The surface we are looking at is a mostly helical face of a DUF3806 domain-containing protein from Streptomyces. Neighbouring helices present a mixture of charged, aromatic and small side chains, and a nanobody lies across them.

Here is the target: MHPSDRDDLYAERSENLEHWVRDMESKVLYLADLLEIYPASELLEDPRLAIAYMDELYECEHIEELDDANFAKVFSVLLSFVGYYLIRKFDGHWEVDADRESPSYARYLVCLPDPHSDSEVCIDIGERVNEFLHEPVGRSFLRFLIRLEGLVAP

And here is the starting nanobody: EVQLVESGGGLVQPGGSLRLSCAASGFTFSIYFMSWVRQAPGKGLEWVSYISDYGEFINYADSVKGRFTISRDNSKNTLYLQMNSLRAEDTASYYCARDKWLSNDYDVWGQGTLVTVSS

Predicted complex (target, then binder):
């Protein structure tokens, strides 16, 4: 993507960030419905309810056999869940990367307080979820979450 | 109350352009993948393009790739299809459709807008 195209994307995403955040929560509610967690608000209150289901699902799933549209749907819901989970656990927030020199410029980041400083650790969750979904069968969602948590809390 | 309403169809000469719009109401547009699907007279449905909820994933049927551009404006609850270099075989009713999660189904359809490409 050309750098000037990313400037336009950054402006658009920054302007619409509050809508993005509400939509991420709405997708978690949709996930709760898909997983038959009733009432769906229980998953917002305790995202851990979905972890065992998702771990079992992704361990055996042949993600490489999905067509593009179904991969995008899996990616979209997993992004929303992982982001929501980390934000709830570590009191974080979504942010659009403002650093034009960063490889993640204009991307959505999850930023988590660093308990050992006044700064934050910001994670390109989209990149991490994409990497996870491209792991072969036998992948562990639980281990994936533990790796992400290790970025802020050793 | 859940509605999709297409507009922008019409008569156009080969090589011409049209821009279709689809206004969504009654649901949270910004969390749904959306598609354009067309039906030529006397033919079956043909998938044209999809766009993910925030536009991060987009794809096109081979027959329109390079000529058609799908887009959306979540702040206006509107889906678009820019059609360039139109050909006679693009003549069809064009429908926008809301993509159902984790299936290849569409659960909400518009009424369609007719595009006629003729000299």
């Amino acid at each position: 993507m050309h750098p000037s195209d990313r400037d336009d994307l950054y402006a658009e995403r920054s302007e619409n960030l509050e809508h993005w955040v509400r939509d991420m929560e709405s997708k978690v509610l949709y996930l709760a419905d898909l997983l038959e967690i009733y009432p769906a608000s229980e998953l917002l209150e305790d995202p851990r309810l979905a972890i065992a289901y998702m771990d079992e699902l992704y361990e055996c799933e042949h993600i490489e056999e999905l067509d593009d549209a179904n991969f995008a749907k899996v990616f979209s819901v997993l992004l929303s869940f992982v982001g929501y989970y980390l934000i709830r656990k570590f009191d974080g927030h979504w942010e659009v990367d403002a650093d034009r020199e960063s490889p993640s410029y204009a991307r959505y980041l999850v930023c988590l307080p660093d308990p050992h400083s006044d700064s934050e650790v910001c994670i390109d969750i989209g990149e991490r979820v994409n990497e996870f979904l491209h792991e072969p069968v036998g992948r562990s969602f639980l281990r994936f979450l533990i790796r992400l948590e290790g970025l802020v809390a050793p | 109350e859940v509605q999709l309403v297409e507009s922008g169809g019409g008569l156009v000469q080969p090589g011409g352009s049209l821009r279709l719009s689809c206004a969504a109401s009654g649901f949270t547009f910004s969390i749904y993948f959306m598609s354009w699907v067309r039906q030529a007279p006397g033919k079956g449905l043909e998938w044209v393009s999809y766009i993910s909820d925030y536009g991060e994933f987009i794809n096109y049927a081979d027959s329109v790739k390079g000529r058609f551009t799908i887009s959306r404006d979540n702040s206006k609850n509107t889906l678009y299809l820019q059609m360039n270099s139109l050909r006679a075989e693009d003549t069809a009713s064009y429908y926008c459709a809301r993509d159902k999660w984790l299936s290849n189904d569409y659960d909400v359809w518009g009424q369609g807008t007719l595009v006629t490409v003729s000299s």

Numbering simply runs along each chain, with no antibody scheme. The structures are computed, and every effect on binding is a judgement drawn from a predicted interface, with nothing measured.

At the outset, the binder's CDR1 sits by target D23 and K27, CDR2 reaches from target W20 across to A72 and F75, and CDR3 lies between target Y30 and K73. Each mutant is built on the best design so far, the incumbent, and compared with it. Mutations are always in the binder.

F33R is a predicted loss for binding. F33, in CDR1, rests against target A72, K73 and S76, and with arginine there the model finds no reliable way to seat the binder. Presumably a flat, nonpolar ring suits this patch better than a positive charge next to a lysine. We keep the starting design.

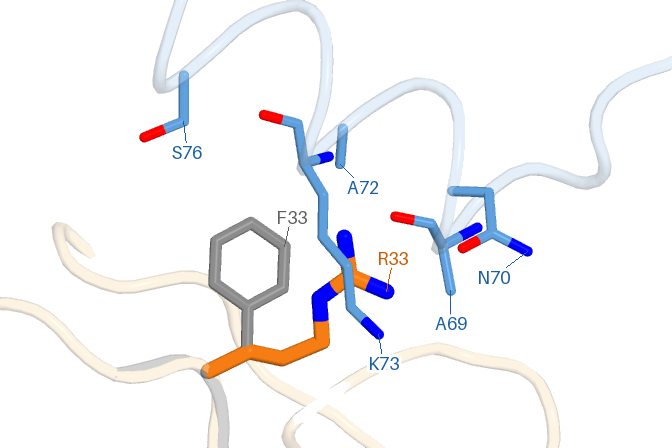
F33R laid onto the earlier pose near target A72, K73 and S76, with the old side chain gray, the new one orange and target residues blue. These views use one predicted model apiece and draw its polar contacts as dashes; the text follows the consensus of the predictions, so the two can differ.

With S30G, predicted affinity improves over the incumbent. That may surprise you, because this CDR1 serine hydrogen-bonds to target D23, which glycine only grazes. Elsewhere, though, binder F57 gains contact with target F71. Perhaps a more flexible loop lets the binder settle differently. S30G is carried forward.

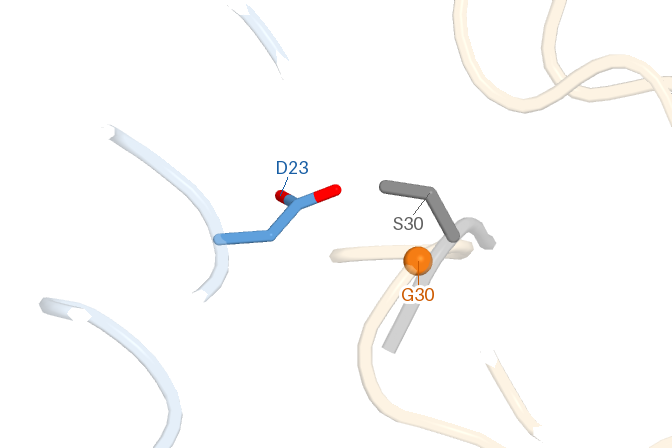
S30G beside target D23.

Carrying Y54E, the nanobody is probably a much weaker binder than the incumbent. Y54, in CDR2, lies against target W20 and D23 and hydrogen-bonds to D23. Glutamate removes the ring and brings a negative charge toward that aspartate, either of which could explain why no dependable pose emerges.

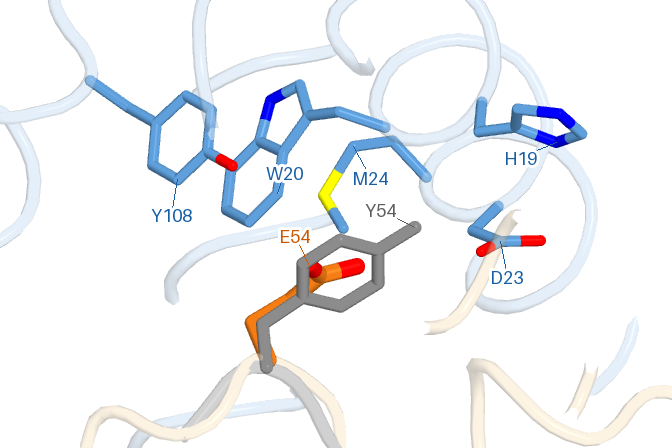
Y54E laid onto the earlier pose among target H19, W20 and D23.

Basically, G30R+Y54K pushes predicted binding downward. Both positions are near target D23, so positive charges look reasonable on paper. But lysine gives up the tyrosine's fit against target W20, arginine puts bulk where glycine had none, and the model cannot place the binder with confidence. We cannot divide the blame between them.

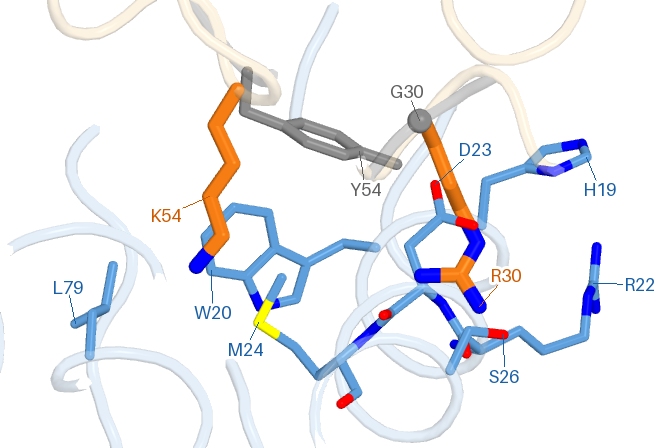
G30R+Y54K laid onto the earlier pose near target W20, R22, D23 and S26.

Y50D is roughly binding-neutral in the prediction. This CDR2 tyrosine leans on target A69, while the shorter aspartate makes no lasting contact with the target. So that contact seems to contribute little in this design. With nothing gained, the incumbent stays, and Y50 with it.

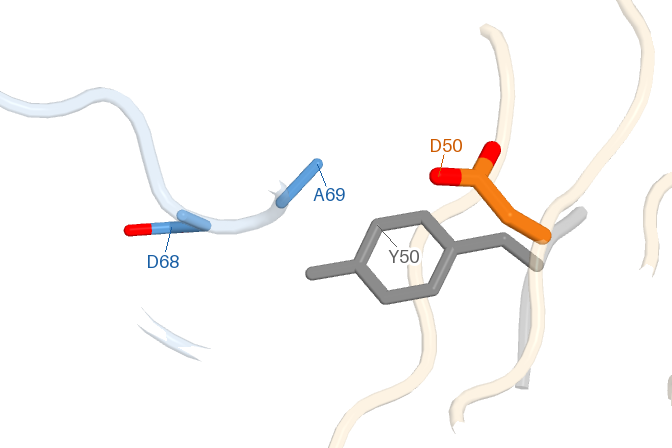
Y50D beside target D68 and A69.

For D99R, computed affinity diminishes versus the incumbent. D99, in CDR3, forms a salt bridge with target K73, and with arginine the binder's position becomes uncertain. The likely trouble is a long, positively charged side chain facing another one.

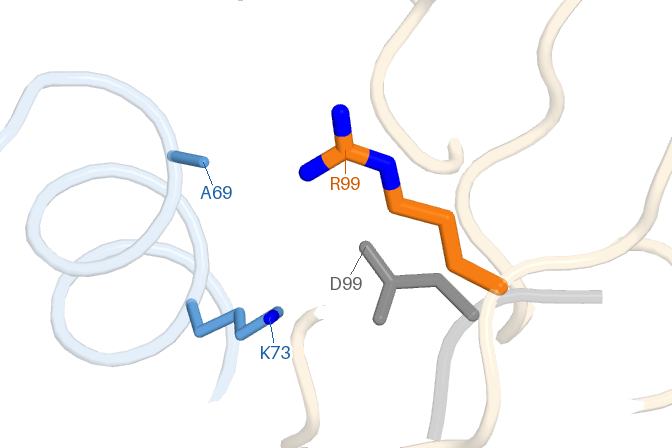
D99R near target A69 and K73.

Carrying Y54N+D99E, the mutant is probably a far weaker binder, and it has no convincing pose. Asparagine can hydrogen-bond but cannot cover target W20 as a ring does. Glutamate keeps the charge that pairs with target K73 but adds length. Given Y54E, I suspect the missing tyrosine, although this pair cannot tell us what D99E does alone.

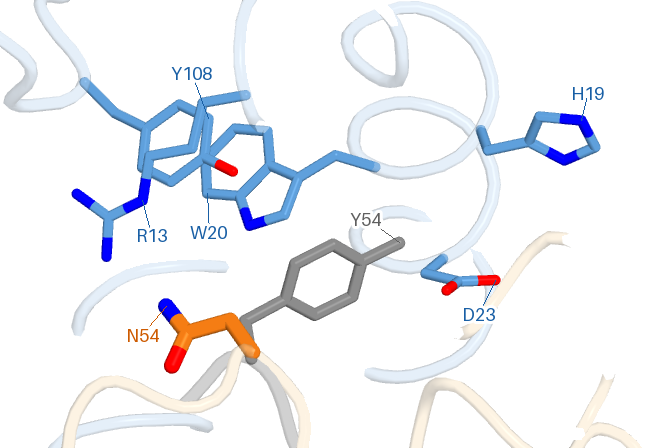
Y54N near target H19, W20 and D23.

Y54Q+F57K drives predicted binding steeply downward. This strips two aromatic rings from CDR2: Y54 from target W20 and D23, and F57 from target F71, A72 and F75. The model no longer settles on a complex. Flexible, polar side chains are plausibly poor substitutes on these largely nonpolar surfaces, but neither mutation is isolated here.

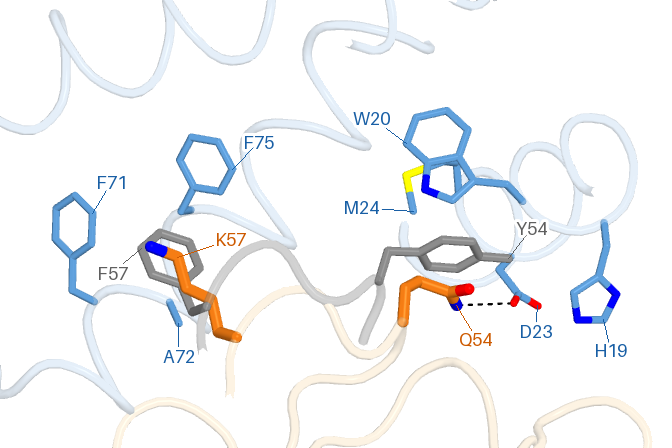
Y54Q+F57K near target W20, D23, F71, A72 and F75.

Y54L is a large predicted loss for binding, again without a trustworthy pose. Leucine is hydrophobic and brings no charge toward target D23, so repulsion cannot be the whole story at this position. My inference is that the site wants what tyrosine combines: a flat ring against target W20 and a hydroxyl for hydrogen bonding.

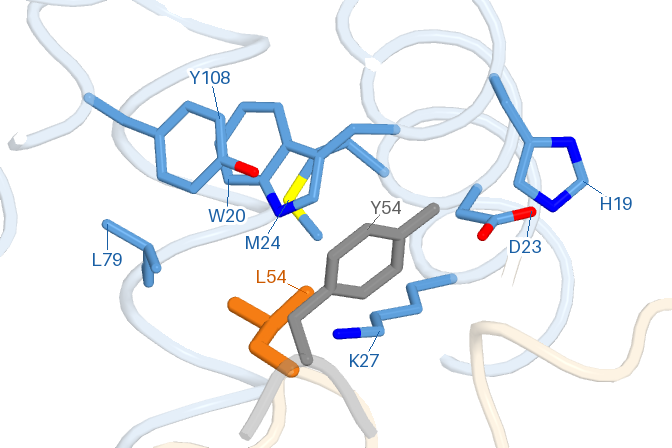
Y54L among target H19, W20, D23 and M24.

With I31T, modelled affinity falls far below the incumbent's. I31, in CDR1, nestles against target D23 and K27, and threonine leaves the binder without a well-defined placement. Remember that charged residues have carbon stems too. Isoleucine probably covers those stems in a way that the smaller, more polar threonine cannot.

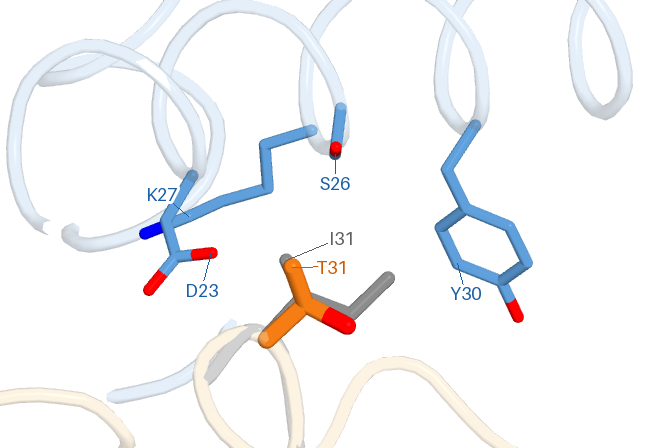
I31T laid onto the earlier pose near target D23, S26, K27 and Y30.

Carrying F57M+N59Y, the nanobody is expected to bind much more weakly. Methionine keeps position 57 hydrophobic but loses the ring that meets target F71, A72 and F75. Nearby in CDR2, tyrosine adds bulk where N59 just brushes target D68. No reliable pose results, and either the lost ring or crowding could be responsible.

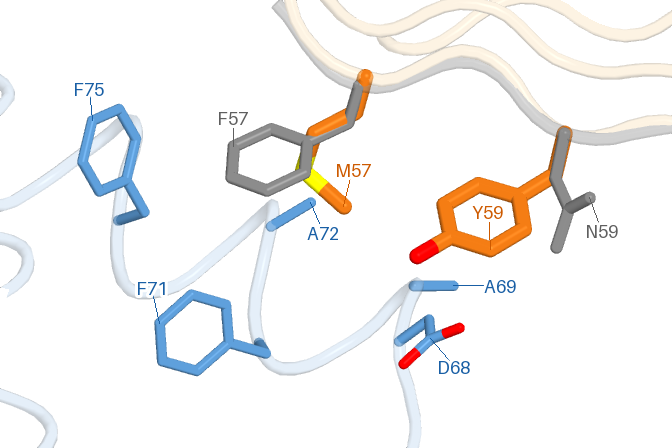
F57M+N59Y laid onto the earlier pose near target D68, F71, A72 and F75.

Basically, E56L pushes predicted binding upward. This CDR2 glutamate had a salt bridge with target R13 in the starting design, but in the incumbent it only skims target L79. Leucine lightly touches target R13, F75 and L79, and binder Y54 gains a hydrogen bond to the backbone of target H19. A nonpolar side chain may suit this partly greasy edge better than an unpaired charge. E56L joins S30G in the incumbent.

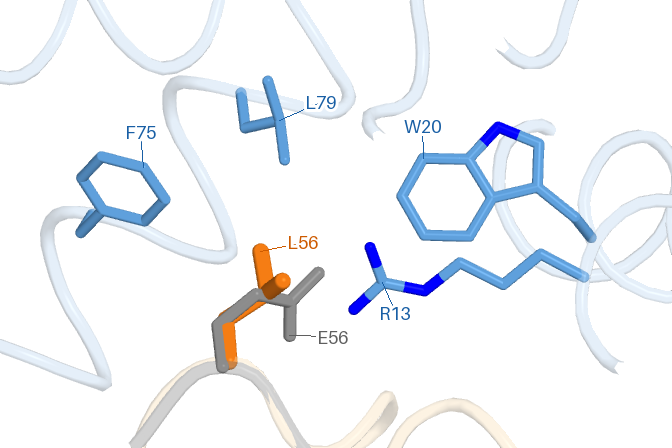
E56L near target R13, W20, F75 and L79.

G30R+L56G is a heavy loss for binding in the prediction, with the pose left unresolved. Arginine again replaces the glycine by target D23, while position 56 gives up its light contacts with target R13, F75 and L79. Both mutants containing G30R have fared poorly, but each has a second mutation, so its own effect remains open.

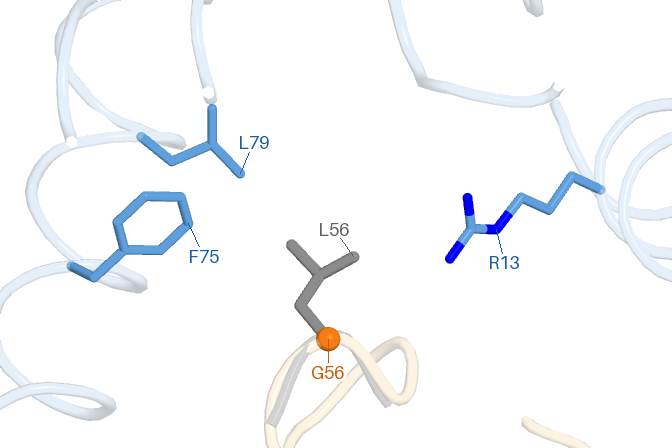
L56G laid onto the earlier pose near target R13, F75 and L79.

With D99H, predicted affinity rises far above the incumbent's. The salt bridge to target K73 goes, and histidine instead lies against that lysine and hydrogen-bonds to it. Binder Y50 now touches and hydrogen-bonds to target D68, and binder L102 meets target K73. Some contacts slip away: binder I31 with target S26, binder W101 with target K73, and binder L102 with target L34.

So why histidine and not arginine? Histidine is compact and usually neutral, so it can plausibly accept a hydrogen bond from lysine without repelling it, while offering a ring that aspartate lacks. We carry D99H forward.

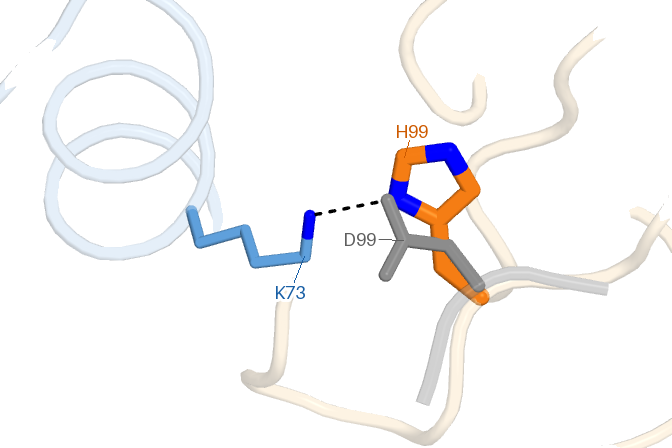
D99H beside target K73.

Carrying K100G+D107E, the nanobody is probably a stronger binder than the incumbent. Both mutations are in CDR3. K100 was making only glancing contact with target K73, whereas G100 hydrogen-bonds to it through the backbone. Position 107 has no steady contact before or after.

The loop's other contacts shift too. W101 gains a backbone hydrogen bond to target K73, N104 bonds to the backbone of target A69, and L102 leaves target K73 and V77 for L34. H99 loses its hydrogen bond to target K73. Removing a positive charge and loosening the loop may help, but we cannot credit either mutation alone. Both are kept.

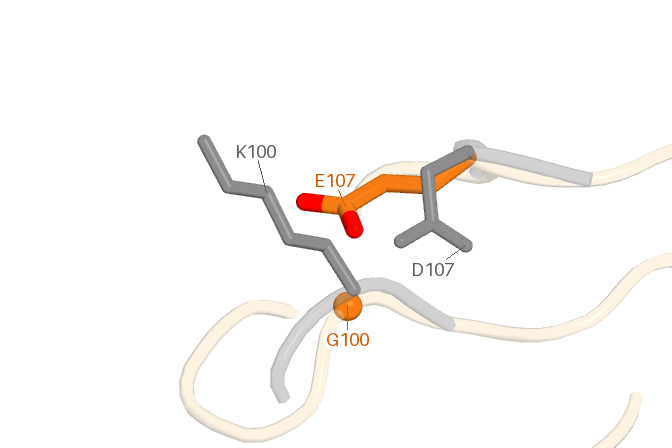
K100G+D107E, with no target residue close enough to be drawn.

That makes the best design overall S30G+E56L+D99H+K100G+D107E. It has a confidently modelled interface and is predicted to bind far better than the start.

Here is its sequence: EVQLVESGGGLVQPGGSLRLSCAASGFTFGIYFMSWVRQAPGKGLEWVSYISDYGLFINYADSVKGRFTISRDNSKNTLYLQMNSLRAEDTASYYCARHGWLSNDYEVWGQGTLVTVSS

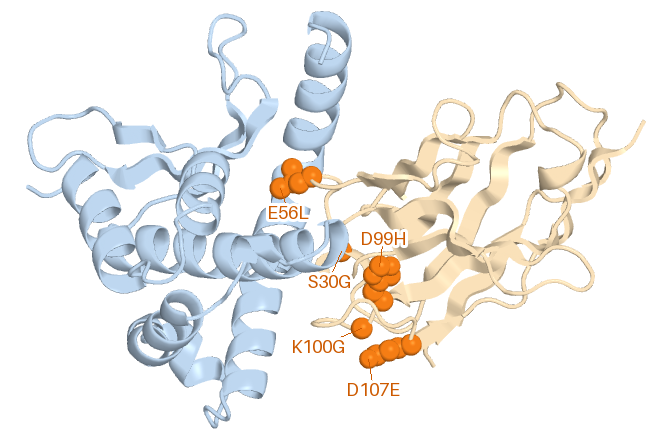
The whole final complex, with the target pale blue, the binder pale orange and side chains that differ from the start as orange spheres.

So what does this target want from a binder? The predictions favor a core of aromatic and nonpolar side chains: tyrosine at 54 against target W20 and D23, isoleucine at 31 against target D23, K27 and Y30, and phenylalanine at 33 over target A72, K73 and S76. They also seem to favor phenylalanine at 57 by target F71 and F75, though it was only ever changed alongside another residue.

The modelled interface further includes binder D53, paired with target K27 and S76, binder W101, against target K27, Y30, L31 and V77, and binder N104, bonded to target A69 and N70. None of these was mutated, so their importance is inferred from contacts alone.

Around target K73, the predictions favor histidine at 99 and a CDR3 that offers backbone hydrogen bonds, here from G100, W101 and S103. At the edges they favor glycine at 30 and leucine at 56, while position 50 tolerated aspartate when it was tried.

What they discourage is arginine at 33 or 99 near target K73, a smaller polar residue at 31, and giving up the tyrosine at 54. And they suggest that a hydrogen bond or salt bridge need not be protected for its own sake, since predicted binding improved when those at 30 and 99 were traded away.